# Shaping a minibinder against the copper chaperone PCu(A)C

The starting design is an 86-residue helical minibinder aimed at the copper chaperone PCu(A)C from Oxalobacteraceae. All structures and binding effects here are predictions, and none is measured.

Target sequence (possibly one domain): MSLRSVSLFFCALAISVSAHAHEYTVGALHIGHPHARATVPGQPSGGAFLSIENTGKDADKLISVSTPAAKSAEIHTMSMDGNVMKMREVGEIALAPAATVDMKPGNGYHIMLIGLTQPLKAGDKFPLTLTFQKAGKIEVSVSVTDMSGKSPEAMHQH

Starting binder: GHHHHHEELSPEELFQIVKEIISDNPFARALLEQLEKKLEKRPEAEREFMRMLRAIMERSKNRESLREAIWELMWAYKRILERLQQ

Predicted starting complex, target first:
Amino acid sequence: MSLRSVSLFFCALAISVSAHAHEYTVGALHIGHPHARATVPGQPSGGAFLSIENTGKDADKLISVSTPAAKSAEIHTMSMDGNVMKMREVGEIALAPAATVDMKPGNGYHIMLIGLTQPLKAGDKFPLTLTFQKAGKIEVSVSVTDMSGKSPEAMHQH
Amino acid sequence: GHHHHHEELSPEELFQIVKEIISDNPFARALLEQLEKKLEKRPEAEREFMRMLRAIMERSKNRESLREAIWELMWAYKRILERLQQ
């Protein structure tokens, strides 16, 4: 009798612990390490970064982002064509089954926060809503890192 | 360091220092050259951009974080200047 109760409690506890460690889940999508760099005074825009892993069998898409921390948010990509830098807004990010998209400064995807309502200060957090075509909406907490690009939490992850 | 140079540099001198910091990144160089030309026509925006560049250079703790912060600032200004054209 008591052995069955302990097993159920252990399983429930293990599930709860993993859900809060800088990772978010909506359906089969795992969202990791949402972060943004601190801004200097008067900086009109900022960047936000995260990872998305599709662990499911169905494709999905990130189709929009939004936050009260800025007047608008856009998904951007940067690439080179010969010597010519191309930077453009993209409307969506395709998430094939088993794919991982990892946003980083520089070449690749990132989220542009246009018209910041207040400066982003290291140690602060702000909400970001991701809308997926199939999985729906999820709100994540973006951690603001110092100008080094590392979050305070990331420095503990050895 | 370079801290004293940042506070007294002309826009031209500051752009040259930034060009050297990002010299191995053709994306960043191309973006900076585009911004330099556009900002010459907008003195108020150029002053604000220069102020933010100086602040980034004073606060950054290493070369990699400096380059990343410069990229983010330049990208933000490219988007802002594109909106002003509309």

The binder's helix 4 lies across the target's strands, with W75 against target H76, M78, M87, H110 and M112. Helix 3 meets the target's V40–P44 loop, and helix 2 touches target M78–M80 and M85. Each round mutates the binder and compares it with the baseline, the best design so far.

## Round 1: W75->H

Q: What's the binding verdict on W75->H?

A: No real change is predicted, so the baseline stays. The smaller ring on helix 4 loses target T77 and M78 but hydrogen-bonds to target H110, which may offset the lost packing.

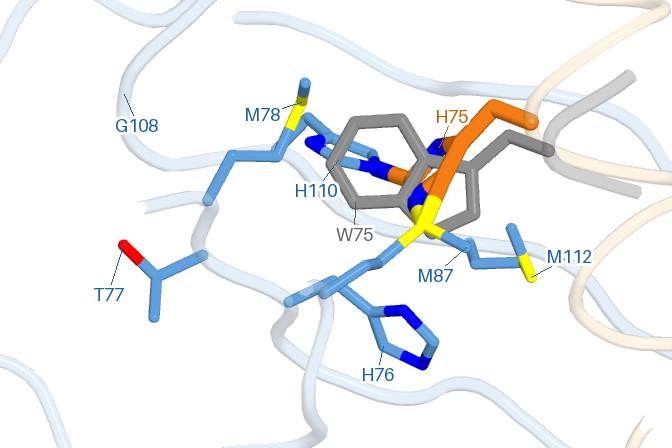
W75->H near target H76, M78 and H110, with the old side chain gray, the new one orange and target residues blue. Here and below, any dashes link polar atoms that lie close in one sampled model; only those that persist from model to model count as bonds in the text.

## Round 2: Y77->R, K78->R, I80->A

Q: Where does the variant with Y77->R, K78->R and I80->A stand?

A: It is level with the baseline in predicted binding and is set aside. On helix 4, positions 77 and 80 largely release target P44, while R78 keeps target M87 but loses M85. These contacts seem dispensable here.

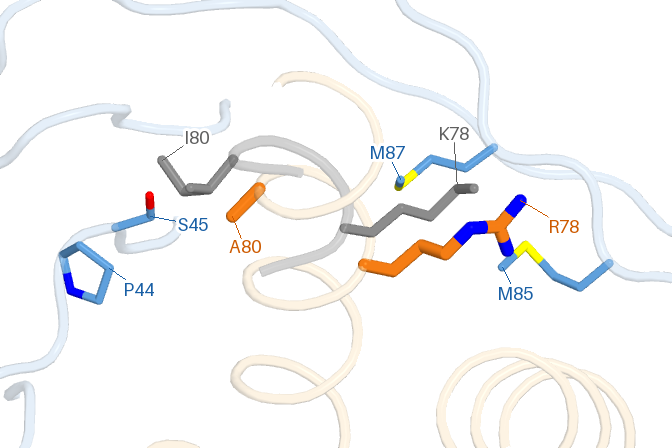
K78->R and I80->A near target P44, M85 and M87.

## Round 3: S65->T

Q: Is my colleague right that S65->T weakens binding?

A: No, predicted binding is comparable, and serine stays. This helix 4 position trades target S148 for neighboring M147, apparently an even exchange.

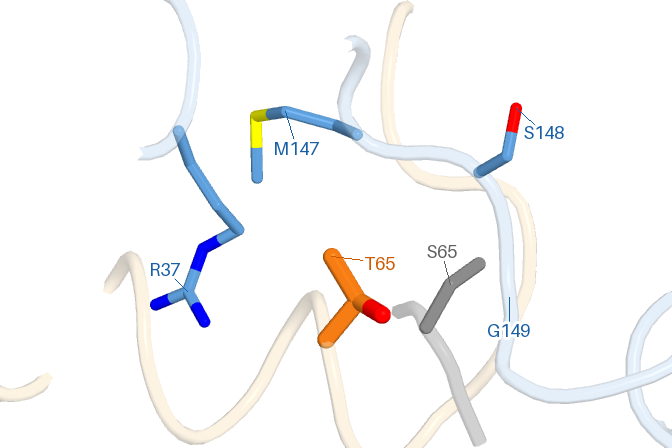
S65->T near target M147 and S148.

## Round 4: W71->F, A76->V, R79->Y

Q: How do W71->F, A76->V and R79->Y alter the interaction?

A: They enhance it in the model, and this becomes the baseline. Along helix 4, F71 adds target M78 to P105 and G106, and V76 adds target G46 to S45. Y79 gives up a salt bridge to target E74 but packs against M112 as well as H76 and I114. Broader hydrophobic coverage may explain the gain, though no single mutation can be credited.

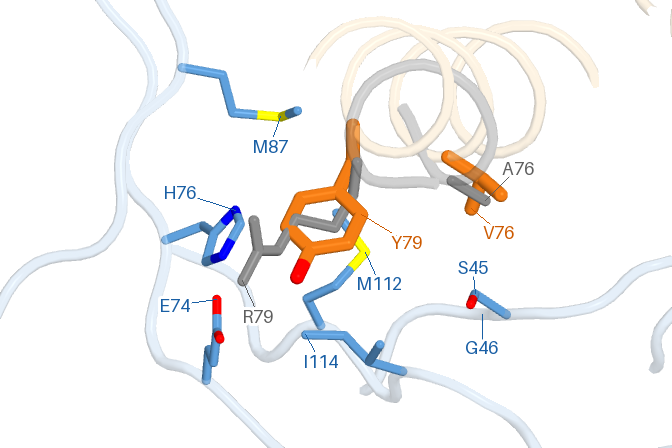
R79->Y and A76->V near target S45, G46, H76, M112 and I114.

## Round 5: Q34->H, F71->Q, Y79->F

Q: If I introduce Q34->H, F71->Q and Y79->F, does binding go down?

A: Yes, it is predicted to drop, so none is kept. On helix 2, H34 loses the hydrogen bond that the baseline's Q34 makes to target M85's backbone. Q71 leaves target M78 and only grazes P105 and G106, while F79 retains tyrosine's contacts. The first two changes look the likelier culprits.

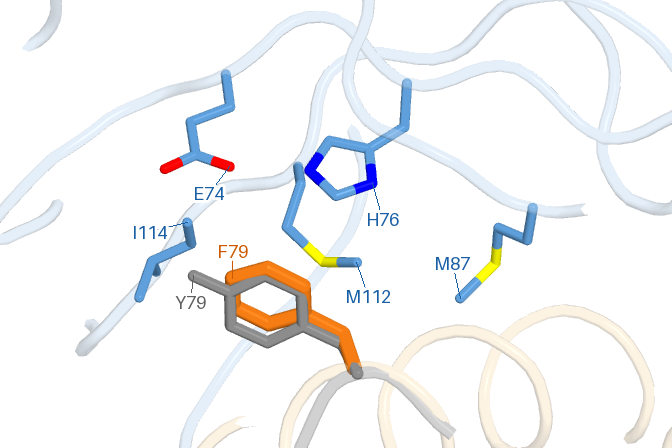
Y79->F near target H76, M112 and I114.

## Round 6: K78->R

Q: What's the verdict on K78->R alone?

A: Predicted binding is essentially unchanged, and lysine stays. Arginine, also long and positive, again keeps target M87 while losing M85.

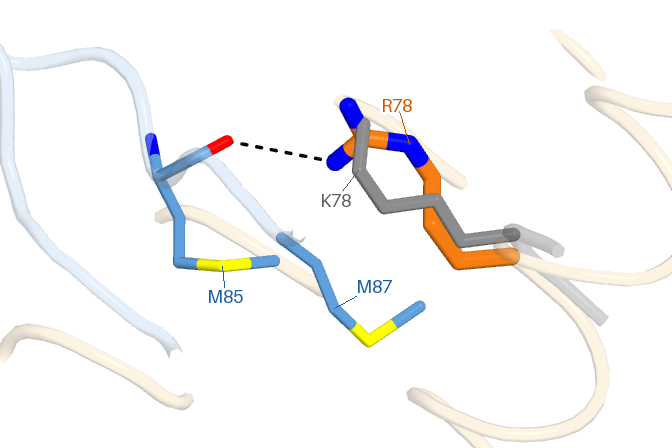
K78->R near target M85 and M87.

## Round 7: Q34->N

Q: Where does Q34->N stand against the baseline?

A: It falls behind in predicted binding and is dropped. The hydrogen bond to target M85's backbone disappears, and binder W75 loses target F49. Asparagine keeps the amide but, like histidine, probably lacks glutamine's reach.

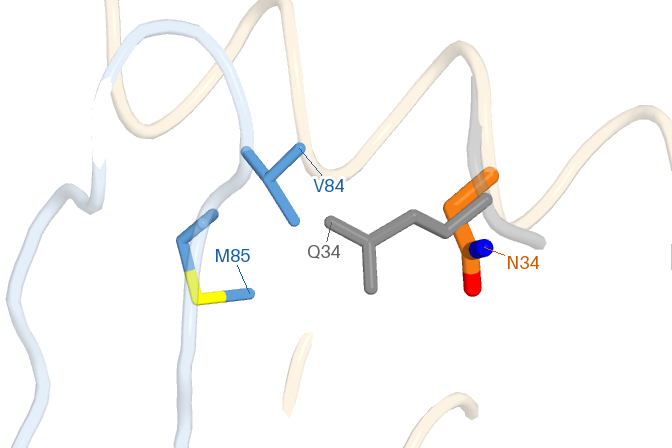
Q34->N near target V84 and M85.

## Round 8: M52->E

Q: Does M52->E make a poorer binder, as my colleague thinks?

A: Yes, predicted binding is far weaker, so methionine stays. M52 on helix 3 lies against target V40, G42 and Q43, whereas the variant cannot be placed reliably. Burying a charge against this loop is probably costly.

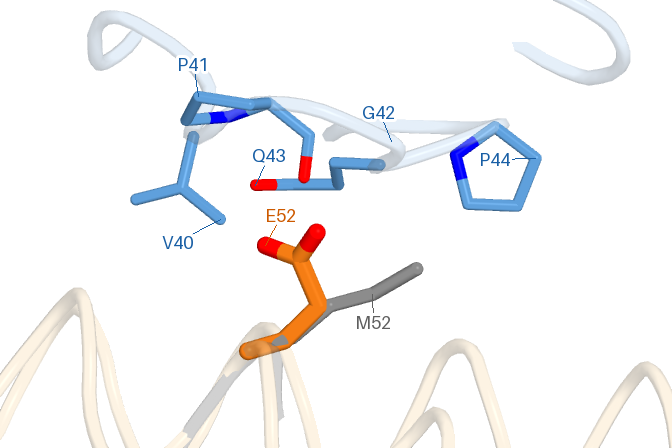
M52->E, laid onto the earlier design's pose, near target V40, G42 and Q43.

## Round 9: K78->N

Q: How does K78->N affect the interaction?

A: The modelled interaction is diminished, and the mutation is discarded. Asparagine keeps target M87 and loses M85, just as the tolerated arginine does, so these contacts don't explain the decline. Length or positive charge may matter.

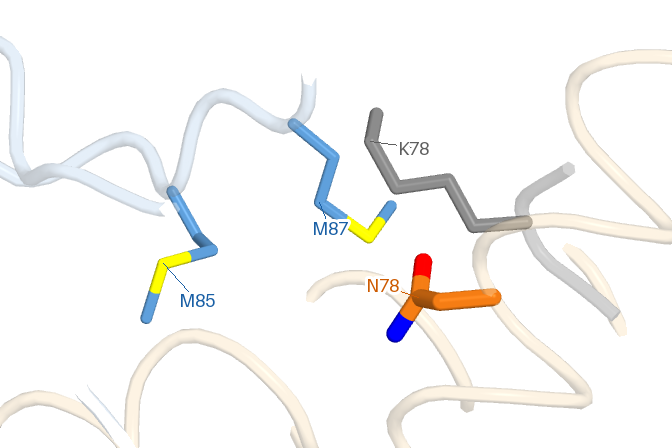
K78->N near target M85 and M87.

## Round 10: W75->H

Q: If I introduce W75->H on this baseline, does binding go down?

A: Yes, the prediction is weaker, and tryptophan stays. W75 now also reaches target G47 and F49. Histidine misses both and lacks its round 1 hydrogen bond to target H110, which may be why the same mutation now has a cost.

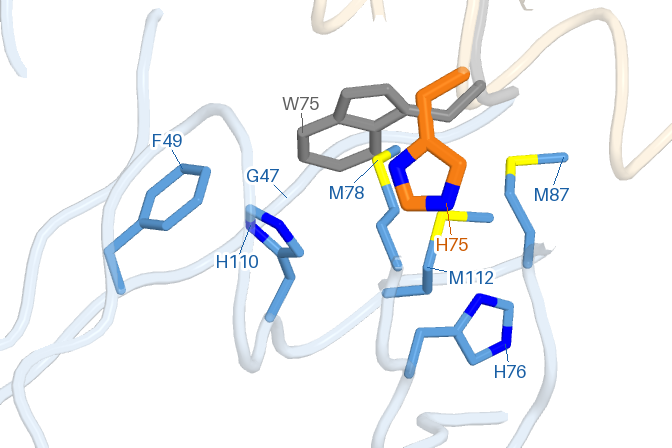
W75->H near target G47, F49 and H110.

## Round 11: F27->M, L66->F

Q: What's the verdict on F27->M with L66->F?

A: Favorable: binding is predicted to strengthen, and both enter the baseline. M27 on helix 2 touches target M78, S79, M80 and M85, as phenylalanine does. Position 66 on helix 4 has no lasting target contact either way. Binder R59 picks up target M147 and other contacts shift, but none clearly explains the gain.

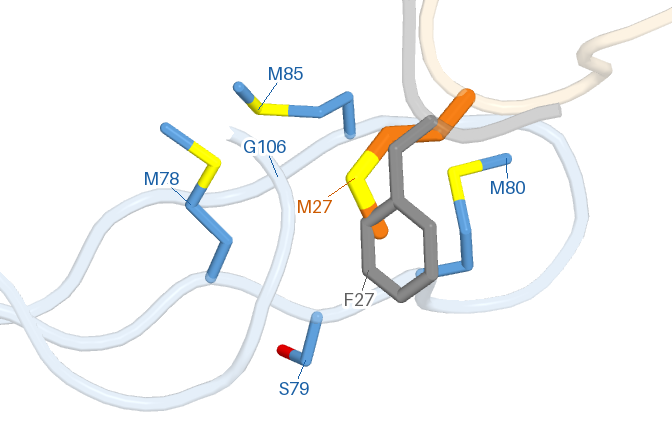
F27->M near target M78, S79, M80 and M85.

## Round 12: V76->N

Q: Where does V76->N stand?

A: It trails the baseline in predicted binding, so valine stays. Asparagine leaves target S45 and G46 for M112. A small nonpolar side chain probably fits this flat stretch of strand better than an amide.

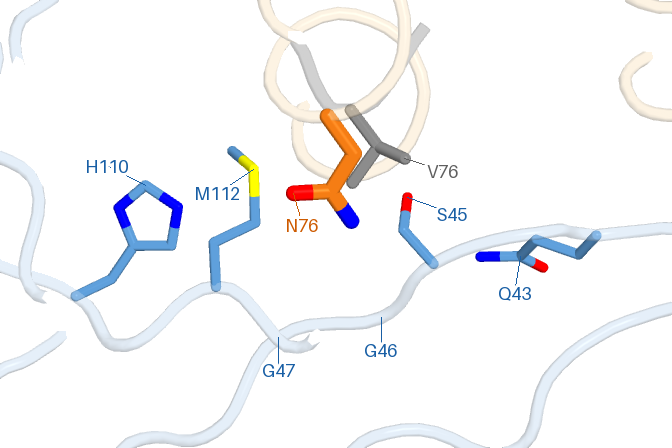
V76->N near target S45, G46 and M112.

## Round 13: M52->N, W75->Y

Q: Is my colleague right that M52->N with W75->Y binds more poorly?

A: Yes, predicted binding is much weaker, and neither is kept. N52 retains only target V40, losing G42 and Q43. Y75 gains target M85 and a hydrogen bond to H76 but loses G47 and F49. Lost packing at either position could be responsible.

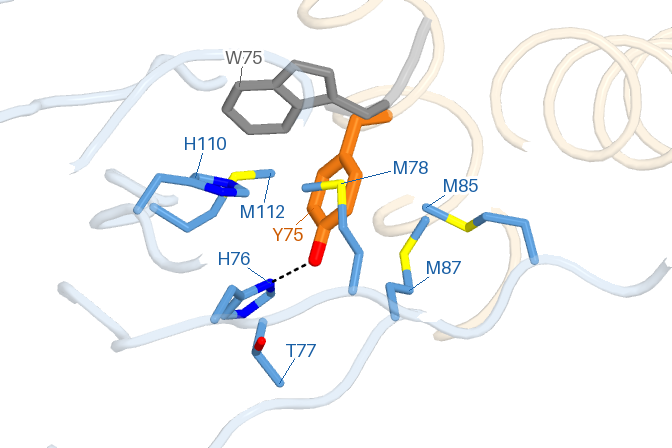
W75->Y near target H76, M78, M85 and M87.

## Round 14: E72->I

Q: How does E72->I alter the interaction?

A: It enhances the predicted interaction and joins the baseline. Glutamate on helix 4 forms a salt bridge with target R37 and a hydrogen bond to G47's backbone. Isoleucine instead packs against target R37, G46, F49 and P105. Covering this largely nonpolar patch seems worth more than those polar bonds.

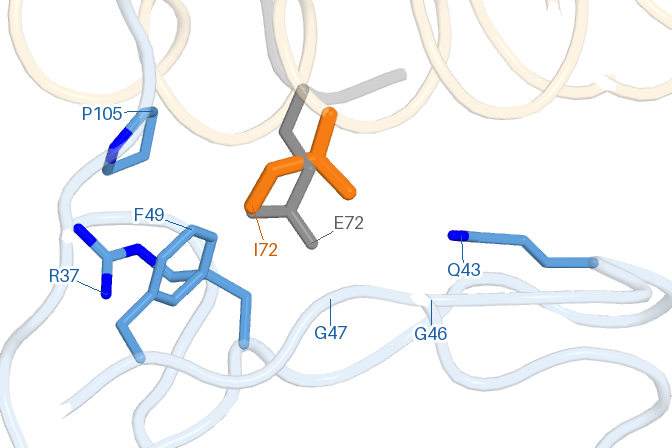
E72->I near target R37, G46, F49 and P105.

## Round 15: I56->R, I72->K

Q: If I introduce I56->R and I72->K, does binding go down?

A: Yes, it drops sharply in the model, and both are rejected. I56 on helix 3 rests against target M147, and I72 covers the patch beside target R37. The variant has no dependable binding arrangement. Lysine may repel R37, but the two mutations' effects cannot be separated.

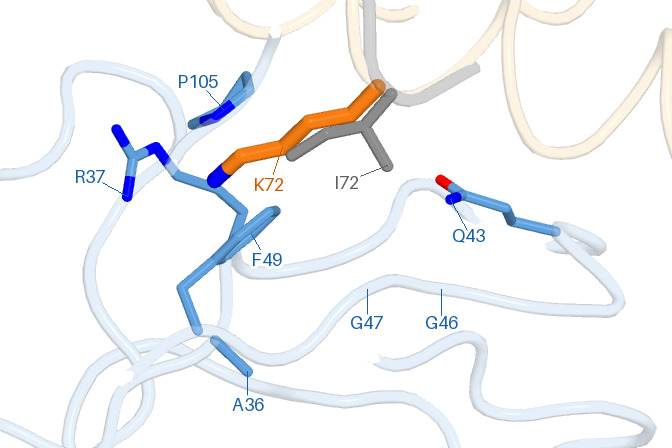
I72->K, laid onto the earlier design's pose, near target R37 and F49.

## Round 16: A69->D

Q: What's the verdict on A69->D?

A: Stronger binding is predicted, making this the baseline. This helix 4 position trades packing against target M147 for a salt bridge with R37. Binder I56 shifts to target V40, and binder R59 hydrogen-bonds to target A38's backbone. Aspartate plausibly restores the charge pairing given up at position 72, while I72 still covers the nonpolar patch.

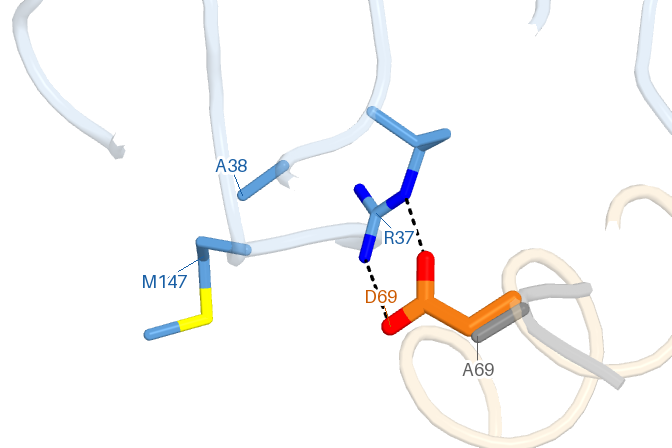
A69->D near target R37, A38 and M147.

## Round 17: A55->G, W75->Y

Q: Where does A55->G with W75->Y stand?

A: It is behind in predicted binding and is not adopted. Glycine on helix 3 hardly reaches target V40 and may loosen the helix, and binder I56 loses V40 too. Y75 gains target M112 and a hydrogen bond to H76 but loses F49 and P105. Either mutation could contribute.

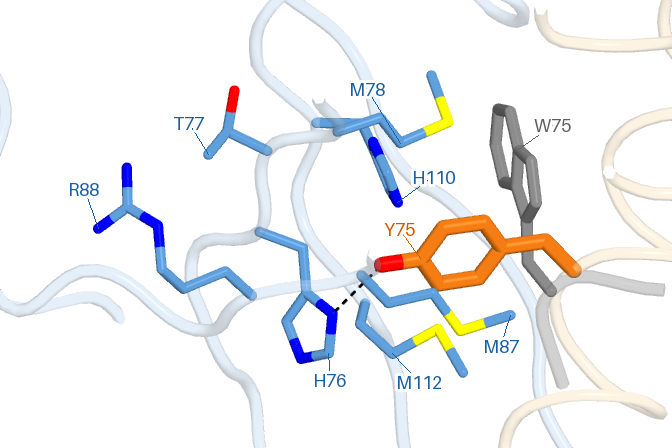
W75->Y near target H76, M78 and M112.

## Round 18: M52->N, W75->Y

Q: Does M52->N with W75->Y weaken this baseline, as my colleague suspects?

A: Yes, predicted binding falls steeply, and the baseline stands. No reliable placement emerges to replace M52's hold on the target's V40 loop or W75's on its strands. The milder loss in round 17, which also includes Y75, points toward N52 without isolating it.

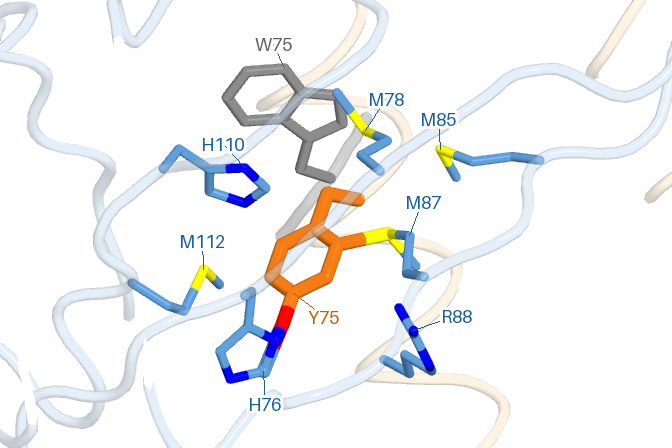
W75->Y near target H76, M78 and M87.

## The resulting design

The best design comes from round 16 and carries F27->M, L66->F, A69->D, W71->F, E72->I, A76->V and R79->Y. It is predicted to bind far better than the start, with a confidently modelled interface.

Final binder: GHHHHHEELSPEELFQIVKEIISDNPMARALLEQLEKKLEKRPEAEREFMRMLRAIMERSKNRESFREDIFILMWVYKYILERLQQ

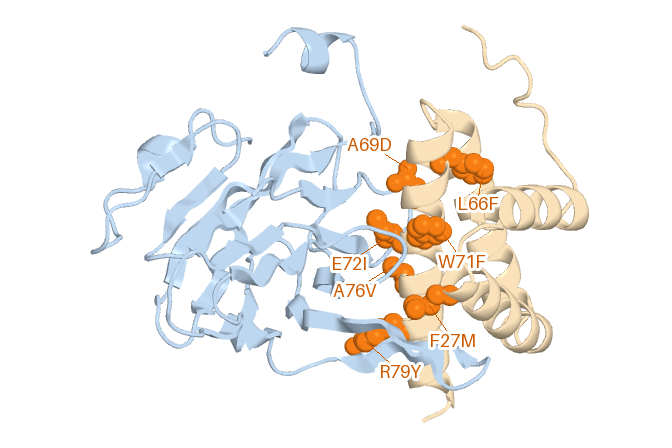
The final complex, with the target pale blue, the binder pale orange and side chains that differ from the start as orange spheres.

## What this target wants

The predictions favor a largely hydrophobic helix 4 face: tryptophan at 75 spanning target F49, M78, M87 and H110, isoleucine at 72 beside F49, and valine at 76 against S45. Binder F71 and Y79 extend this face, though their benefit is seen only together with V76. Likewise, M27 and F66 are favored only as a pair.

Around that face, the predictions favor methionine at 52 against the target's V40 loop, aspartate at 69 for target R37, glutamine at 34 for target M85's backbone, and a long positive side chain at 78.

They disfavor charged or polar replacements at 52, asparagine at 34, 76 or 78, smaller rings at 75 once tryptophan reaches target F49, and positive charges placed together at 56 and 72.